# Antibody mutations at the surface of a deoxyribosyltransferase

A loop aspartate, held between two lysines of the starting antibody, stands out at this site on nucleoside 2-deoxyribosyltransferase from Candidatus Dojkabacteria. All structures and binding outcomes here are computed predictions, not measurements.

Target sequence: MKIYFAHSTAFDYQEEYYNPIHSASWSKDFELVFPHEHNAGLYDSQGEMRSFDLVVAEVSYPSTGLGIELGWANSIGIPILCIYKKRH

Starting antibody Fv: VH: QVQLQQSGAELVKPGASVKLSCKASGYIFTEFLMYWVKQRPGQGLEWIGEIRPLDGKTNFNEKFKSKATLTVDKSSSTAYMQLSSLTSEDSAVYYCTRTDDKDYWGQGTLVTVSA VL: DIQMTQSPASLSVSVGETVTITCRASENIIKSLAWYQQKQGKSPQLLVYAASNLADGVPSRFSGSGSGTQYSLKINSLQSEDFGSYYCQHYYRKPKTFGGGTKLEIK

Folding the sequences together gives this model.
Amino acid sequence: MKIYFAHSTAFDYQEEYYNPIHSASWSKDFELVFPHEHNAGLYDSQGEMRSFDLVVAEVSYPSTGLGIELGWANSIGIPILCIYKKRH
Amino acid sequence: QVQLQQSGAELVKPGASVKLSCKASGYIFTEFLMYWVKQRPGQGLEWIGEIRPLDGKTNFNEKFKSKATLTVDKSSSTAYMQLSSLTSEDSAVYYCTRTDDKDYWGQGTLVTVSA
Amino acid sequence: DIQMTQSPASLSVSVGETVTITCRASENIIKSLAWYQQKQGKSPQLLVYAASNLADGVPSRFSGSGSGTQYSLKINSLQSEDFGSYYCQHYYRKPKTFGGGTKLEIK
Repeated sequence: MKIYFAHSTAFDYQEEYYNPIHSASWSKDFELVFPHEHNAGLYDSQGEMRSFDLVVAEVSYPSTGLGIELGWANSIGIPILCIYKKRH
Repeated sequence: QVQLQQSGAELVKPGASVKLSCKASGYIFTEFLMYWVKQRPGQGLEWIGEIRPLDGKTNFNEKFKSKATLTVDKSSSTAYMQLSSLTSEDSAVYYCTRTDDKDYWGQGTLVTVSA
Repeated sequence: DIQMTQSPASLSVSVGETVTITCRASENIIKSLAWYQQKQGKSPQLLVYAASNLADGVPSRFSGSGSGTQYSLKINSLQSEDFGSYYCQHYYRKPKTFGGGTKLEIK
């Protein structure tokens, strides 16, 4: 199962998004794709979108780029799970 | 196309304050964090802190928490750093930098603290 | 805070030689590491991010490697334009500290 972790660049996604996922025990059971992390350079999410089984989207900090990626995923039928930070 | 244009050199007296500016252009200002970095002459780089332009939230290196104040003006796409209670230890070049998928740096602002 | 121990502090080498600069983090930073080059009188410029990815426009003679707490920048076939200072920086969590720097001098 290959999971793409979509997010905006408007926040510290390394500390607030990637790090907690890497620490989760369940994360070892899947192939995880982090678009701004180490092993792919600039990630071509448009070209790779069909290869994902699930998109997990951090939507607390919307951006044009995030909206476009979610539009691509939706148009080809990839399931999208939206998550957000609970704020008061 | 992306530019971070910093304000000019400052010559200031000990005990004063100075406010440095960093005007961003060529990208959507609220979509990226802004960092500030200090470099004393002939020395290395120190991370001062960051500001999230979307909501103004800041995080600091503890060393600079009482020295530096970070703000933004979204309408002018400009980040600011105020340095207070200046001493000779504050004489340095100060950079603003936008992080993420491409790394952009301002040209630096020299602050000289001299009696 | 995560401490970055960079070595060597300075290095004199000839054009054509291979150079390796190292950074050790005080804890696992999971490849959240960048390398910068700073030429005299200029702003730092990104060479490597995520431990091993070359930034756009960086010559292939530069390479980054490492994982966990140990990271390296390698410069193969050193050119005269490569002199200057080099810094590692982690961005795993705040504060995003730099290594102490390496001054690379060409003989």

Antibody residues are marked heavy or light and numbered sequentially along each chain. Each variant is built on the template, the best design so far.

## Heavy D101E and light Y49Q

Should I expect this pair to boost binding?

Prediction: Yes, a boost is likely. Heavy E101 in CDR-H3 keeps the aspartate's packing against target H36 and L42 and, one carbon longer, also reaches T9. In the framework, light Y49 only grazes target G41, whereas glutamine rests against A40. Either mutation could supply the gain, and both enter the template.

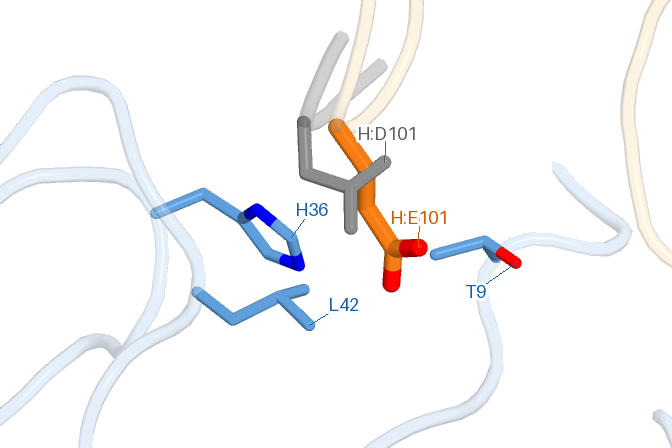
Heavy D101E beside target T9, H36 and L42, with the old side chain gray, the new one orange and target residues blue. The close-ups each come from a single predicted structure, whose polar contacts are dashed; the discussion ignores those that don't recur across predictions.

## Heavy L33P, D100E and E101D, and light Y92L

What do these mutations do to the interaction?

Prediction: They loosen it greatly, and the template stays. No reliable pose emerges to explain why. In the template, heavy L33 lies against target F11 and D12, and heavy D100 hydrogen-bonds to target Y13. Proline might distort CDR-H1, but its effect cannot be separated from the others.

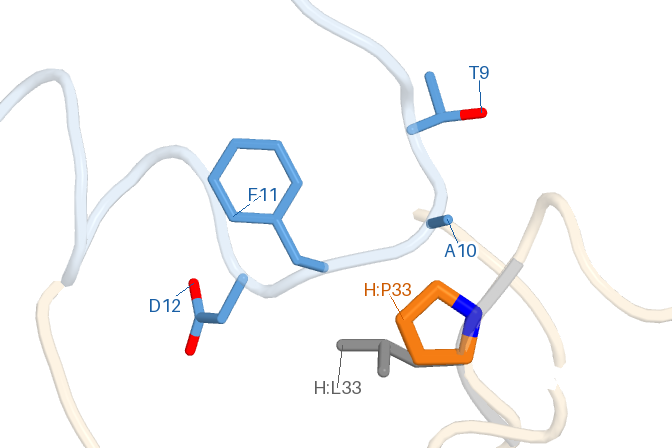
Heavy L33P with target T9, A10, F11 and D12.

## Heavy R52M and E101S, and light Q49Y and Y92G

True or false: compared with the template, this set changes binding very little?

Prediction: False; binding deteriorates sharply, and the variant is dropped. Its placement is uncertain, so the new contacts are unknown. Methionine cannot reproduce the hydrogen bond from heavy R52 to target Y61, and serine and glycine offer less packing surface, which may contribute.

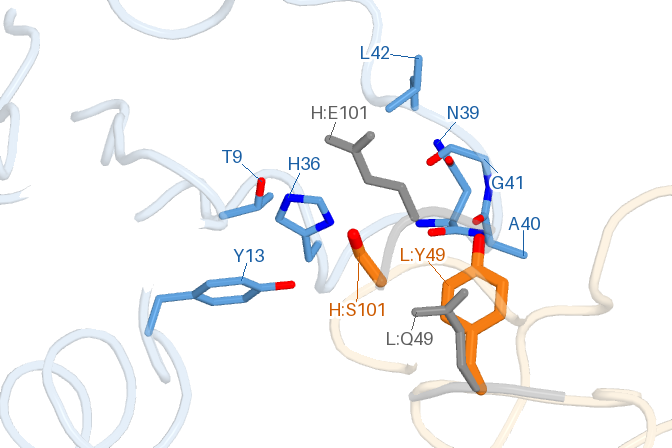
Heavy E101S and light Q49Y laid onto the template's pose, near target T9, H36, A40 and L42.

## Heavy L54G and light A55V

Does this pair leave binding unchanged?

Prediction: Yes, essentially unchanged, so the template stands. Heavy L54 in CDR-H2 only brushes target Y61 and P62, as light A55 does target A40. Neither replacement keeps a steady contact, suggesting that these glancing touches contribute little.

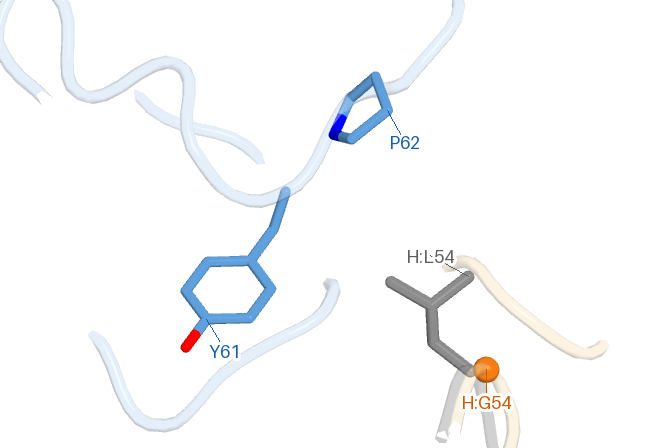
Heavy L54G with target Y61 and P62.

## Light A50I and Y92H

How would these mutations change the interaction?

Prediction: They likely wouldn't change it, and neither is kept. Light I50 gains packing against target E37. In CDR-L3, light H92 retains the backbone hydrogen bond to target N19 and trades tyrosine's packing for another hydrogen bond. Heavy E101 gains a bond to target H36 but leaves T9, so gains and losses may cancel.

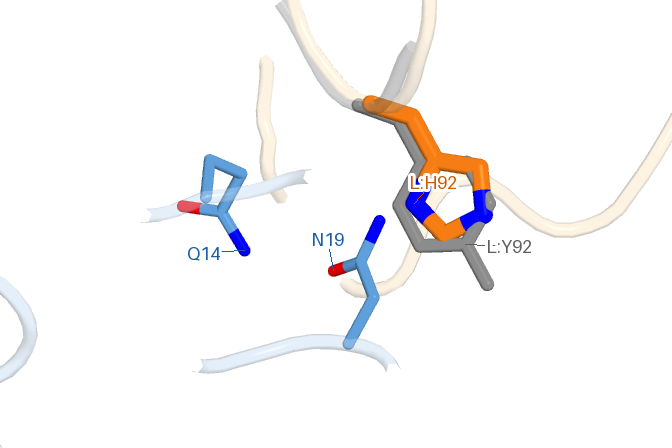
Light Y92H with target Q14 and N19.

## Light L54I and A55G

Frankly, is this pair bad news for binding?

Prediction: No, it's neutral news, and the template remains. Both CDR-L2 residues skim target A40 before mutation and have no stable contact afterward, as befits the edge of an interface.

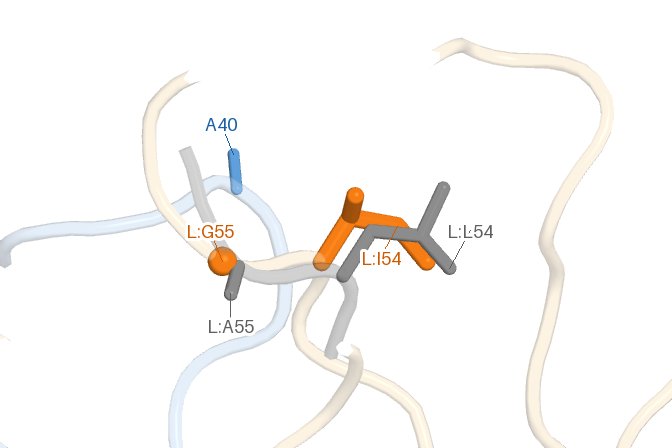
Light L54I and A55G with target A40.

## Heavy E31D and E101D, and light Q49Y and K96R

Should I expect stronger binding from this set?

Prediction: No, expect a decline. Heavy D31 in CDR-H1 keeps its backbone bonds to target T9 and A10 but loses glutamate's packing on S63 and hydrogen bond to the T64 backbone, probably because it is too short. Light R96 preserves the salt bridge to target D12.

The other two mutations undo the earlier favorable pair. Heavy D101 loses target T9, although it and light Y49 both form new hydrogen bonds. The cost may be shared, and nothing is carried forward.

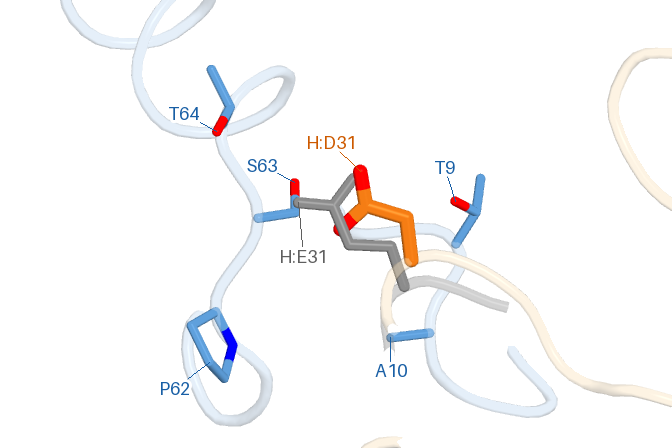
Heavy E31D with target T9, A10, S63 and T64.

## Heavy E31Q and E101Y

What does this pair do to the interaction?

Prediction: It loosens it, so the template stays. Heavy Q31 still reaches target S63 but loses the bond to the T64 backbone. Heavy Y101 touches target H36 and L42 but not T9. Since aspartate also misses target T64, that bond seems to need both glutamate's length and its carboxylate, though neither variant isolates its value.

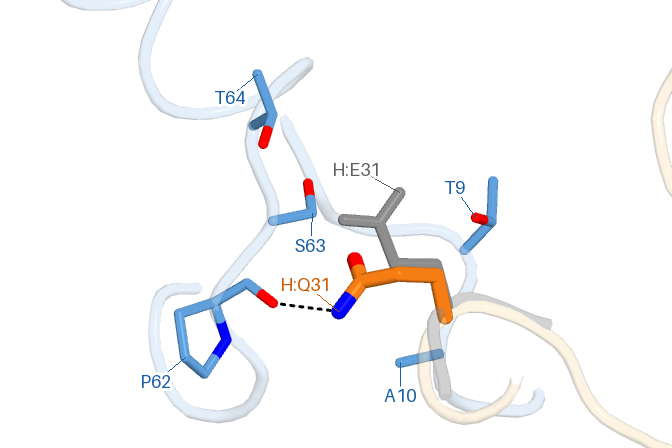
Heavy E31Q with target T9, A10, S63 and T64.

## Light A50P and Y92D

True or false: these mutations make little difference to binding?

Prediction: True, and neither is adopted. Light P50 meets target E37, while light S32 loses its packing on target Q14. Light D92, like histidine before it, keeps the backbone bond to target N19 and replaces packing with a second bond. A main-chain contact may explain why such different side chains fit.

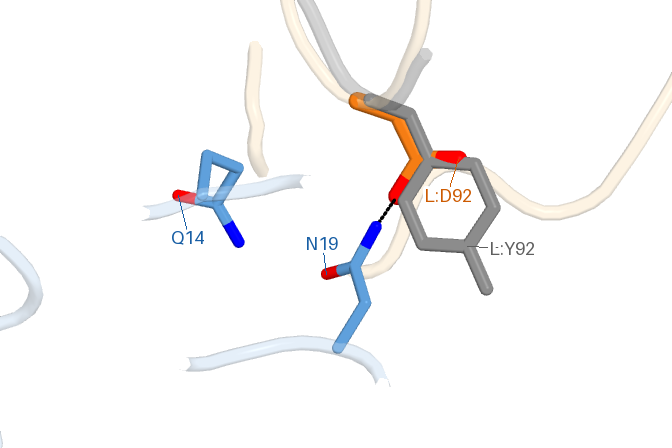
Light Y92D with target Q14 and N19.

## Heavy T58A and light S32T

Does binding stay the same with this pair?

Prediction: No, binding goes up, and both join the template. Light T32 in CDR-L1 sits against target Q14 without serine's hydrogen bond, and heavy position 58 has no lasting target contact either way. Elsewhere, heavy R52 gains packing on target A10, and heavy L54 on target Y61. The benefit may be indirect, since the mutated residues' own contacts do not explain it.

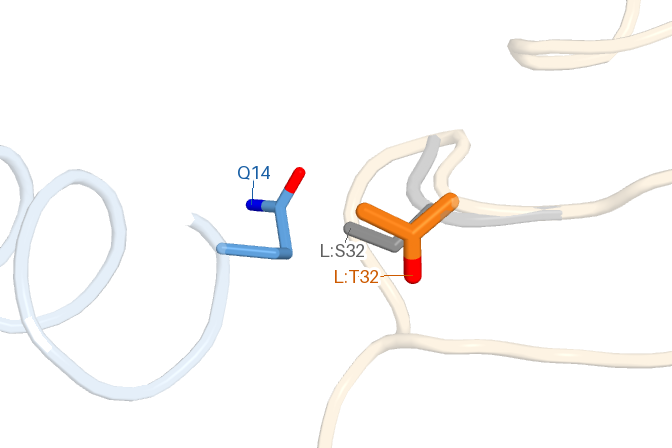
Light S32T with target Q14.

## Heavy L54Q and light I30L, N53S and Y91K

How would this set change the interaction?

Prediction: It would strengthen it, making this the new template. Heavy Q54 keeps leucine's contact with target Y61, adds A10 and hydrogen-bonds to the P62 backbone. Light S53 exchanges packing on target N39 and A40 for a bond to the H38 backbone. Light L30 gives up faint contacts, and light K91, like the tyrosine, only grazes target Q14. The two bonds to the target's backbone are plausible contributors, but neither is tested alone.

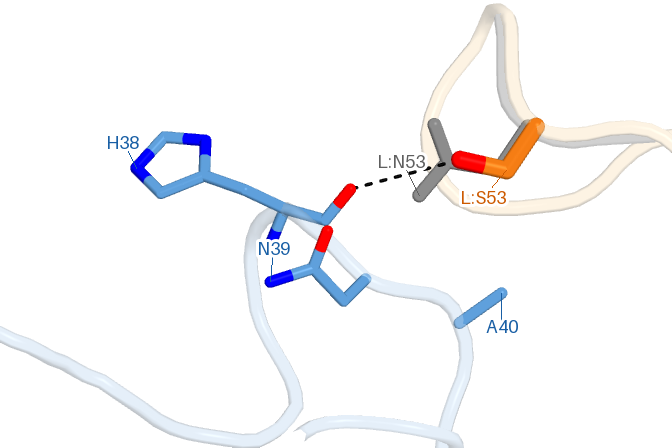
Light N53S with target H38, N39 and A40.

## Heavy R52K and D100F

Honestly, is this pair bad news for binding?

Prediction: Yes, binding suffers, and the pair is discarded. Heavy K52 keeps arginine's packing on target F11 and Y61 and its salt bridge to E16, but sits near the like-charged target K85. Heavy F100 lies against target D12 and Y13, losing T9 and the hydrogen bond to Y13. Light K94 also loses its salt bridge to target D12. Repulsion and lost polar contacts may outweigh the hydrogen bonds gained elsewhere.

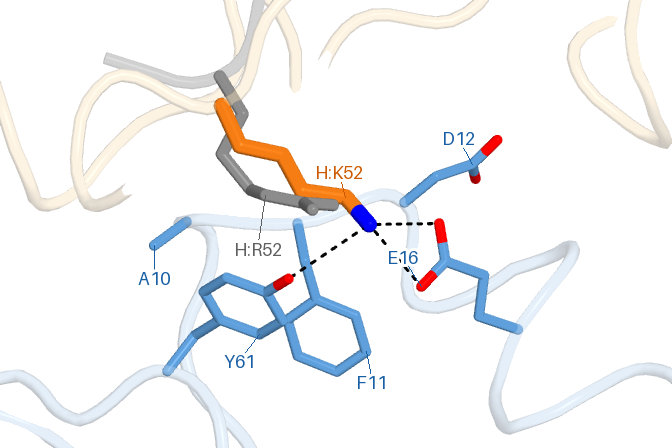
Heavy R52K with target F11, E16 and Y61.

## Heavy Q54R and light Q49I

Should I expect a boost from these mutations?

Prediction: No, a decline is likely, and the template stands. Heavy R54 leans on target P62 but forfeits glutamine's bond to that backbone and its packing on A10 and Y61. Light I49 still contacts target A40, while heavy D100 and E101 both leave target T9. The contacts point tentatively to arginine fitting poorly.

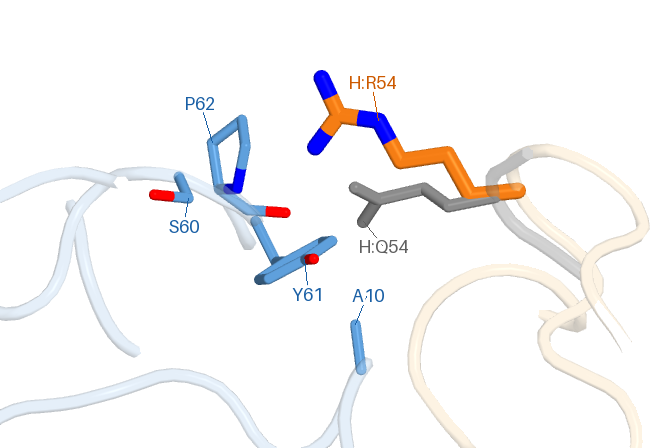
Heavy Q54R with target A10, Y61 and P62.

## Heavy D55G and light S53D, Y92R and K96Y

What happens to the interaction with this set?

Prediction: It loosens greatly, and none is kept. Light Y96 reduces the salt bridge with target D12 to a hydrogen bond, a plausible cost against an acidic patch. Light D53 shifts its bond from the backbone of target H38 to that of N39, while light R92 still holds target N19. Heavy G55 loses a faint touch on target Y61, and neighboring heavy Q54 loses its Y61 packing and P62 bond on the target.

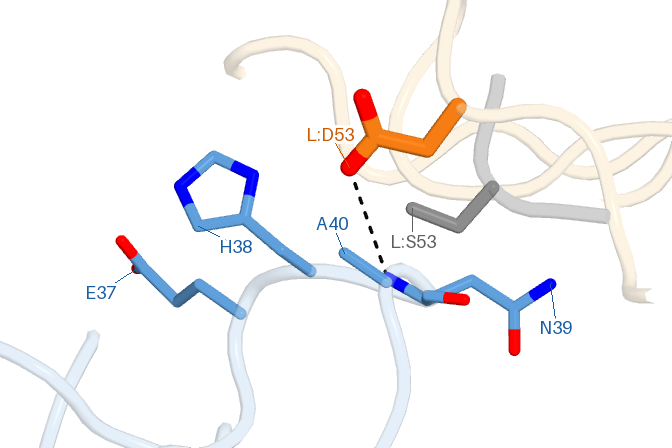
Light S53D with target H38 and N39.

## Heavy T30L, D55E and D100S, and light Y92W

True or false: this variant binds much like the template?

Prediction: False; binding deteriorates severely, so the template remains. Heavy L30 and E55 stay marginal, and light W92 keeps tyrosine's contacts with target N19. Heavy S100 still bonds to target Y13 but no longer packs against it. Heavy Q54 loses target Y61, and heavy R52 nears the positive target K85. These modest shifts do not fully explain so large a drop.

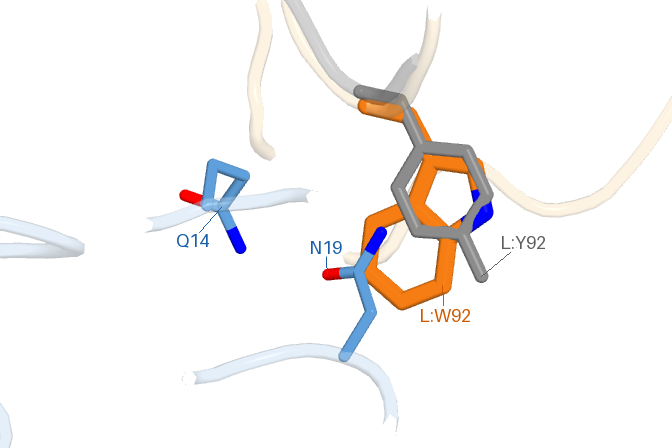
Light Y92W with target Q14 and N19.

## Heavy E31Y, L33D and R52Q, and light S53N

Plainly put, is this set bad news for binding?

Prediction: Yes, binding suffers badly, and the variant is set aside. Without a dependable pose, the reasons are conjecture. Heavy D33 would put a negative charge beside target D12, heavy Q52 cannot form a salt bridge with target E16, and heavy Y31 lacks the carboxylate that bonds to target T64.

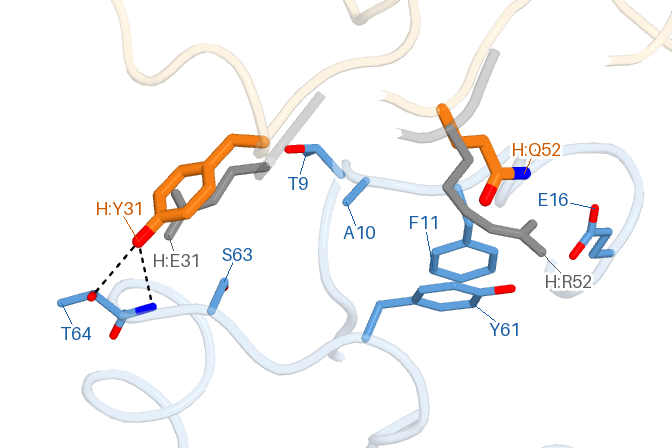
Heavy E31Y and R52Q with target F11, E16, Y61 and T64.

## The resulting design

The best design overall is the template carrying heavy L54Q, T58A and D101E with light I30L, S32T, Y49Q, N53S and Y91K. It is predicted to bind far better than the start, with a confidently modelled interface.

Final sequence: VH: QVQLQQSGAELVKPGASVKLSCKASGYIFTEFLMYWVKQRPGQGLEWIGEIRPQDGKANFNEKFKSKATLTVDKSSSTAYMQLSSLTSEDSAVYYCTRTDEKDYWGQGTLVTVSA VL: DIQMTQSPASLSVSVGETVTITCRASENILKTLAWYQQKQGKSPQLLVQAASSLADGVPSRFSGSGSGTQYSLKINSLQSEDFGSYYCQHKYRKPKTFGGGTKLEIK

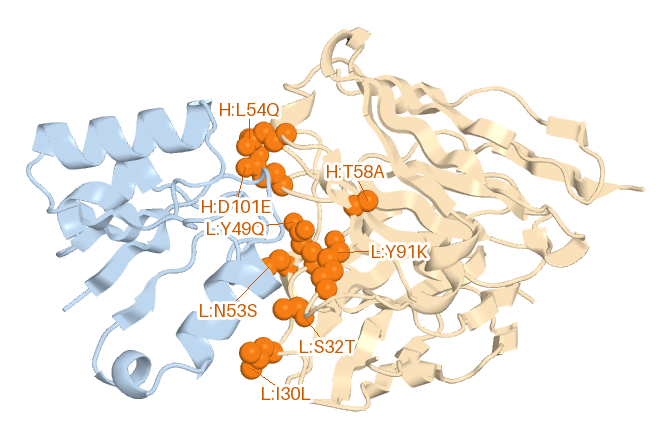
The final complex, with the target pale blue, the binder pale orange and side chains that differ from the start as orange spheres.

## What does this target want from a binder?

The predictions favor positive side chains at light 94 and 96 facing target D12, with light 94 also pairing with target E15. On the heavy chain, they favor glutamate at 31 to reach target T64, leucine at 33 against target F11, and arginine at 52 spanning target F11, E16 and Y61. Heavy D100 and E101 cover target T9, Y13 and H36.

Around that core, neutral polar residues are favored: heavy Q54 and light S53 bond to the target's backbone, while light T32 and Q49 rest on target Q14 and A40. Light positions 50, 54, 55 and 92 appear to tolerate some change.

The predictions discourage shortening or neutralizing heavy E31, putting proline or an acid at heavy 33, placing arginine at heavy 54, replacing heavy R52 or D100, and removing the charge at light 96. Every variant combines mutations, so each of these preferences remains an inference.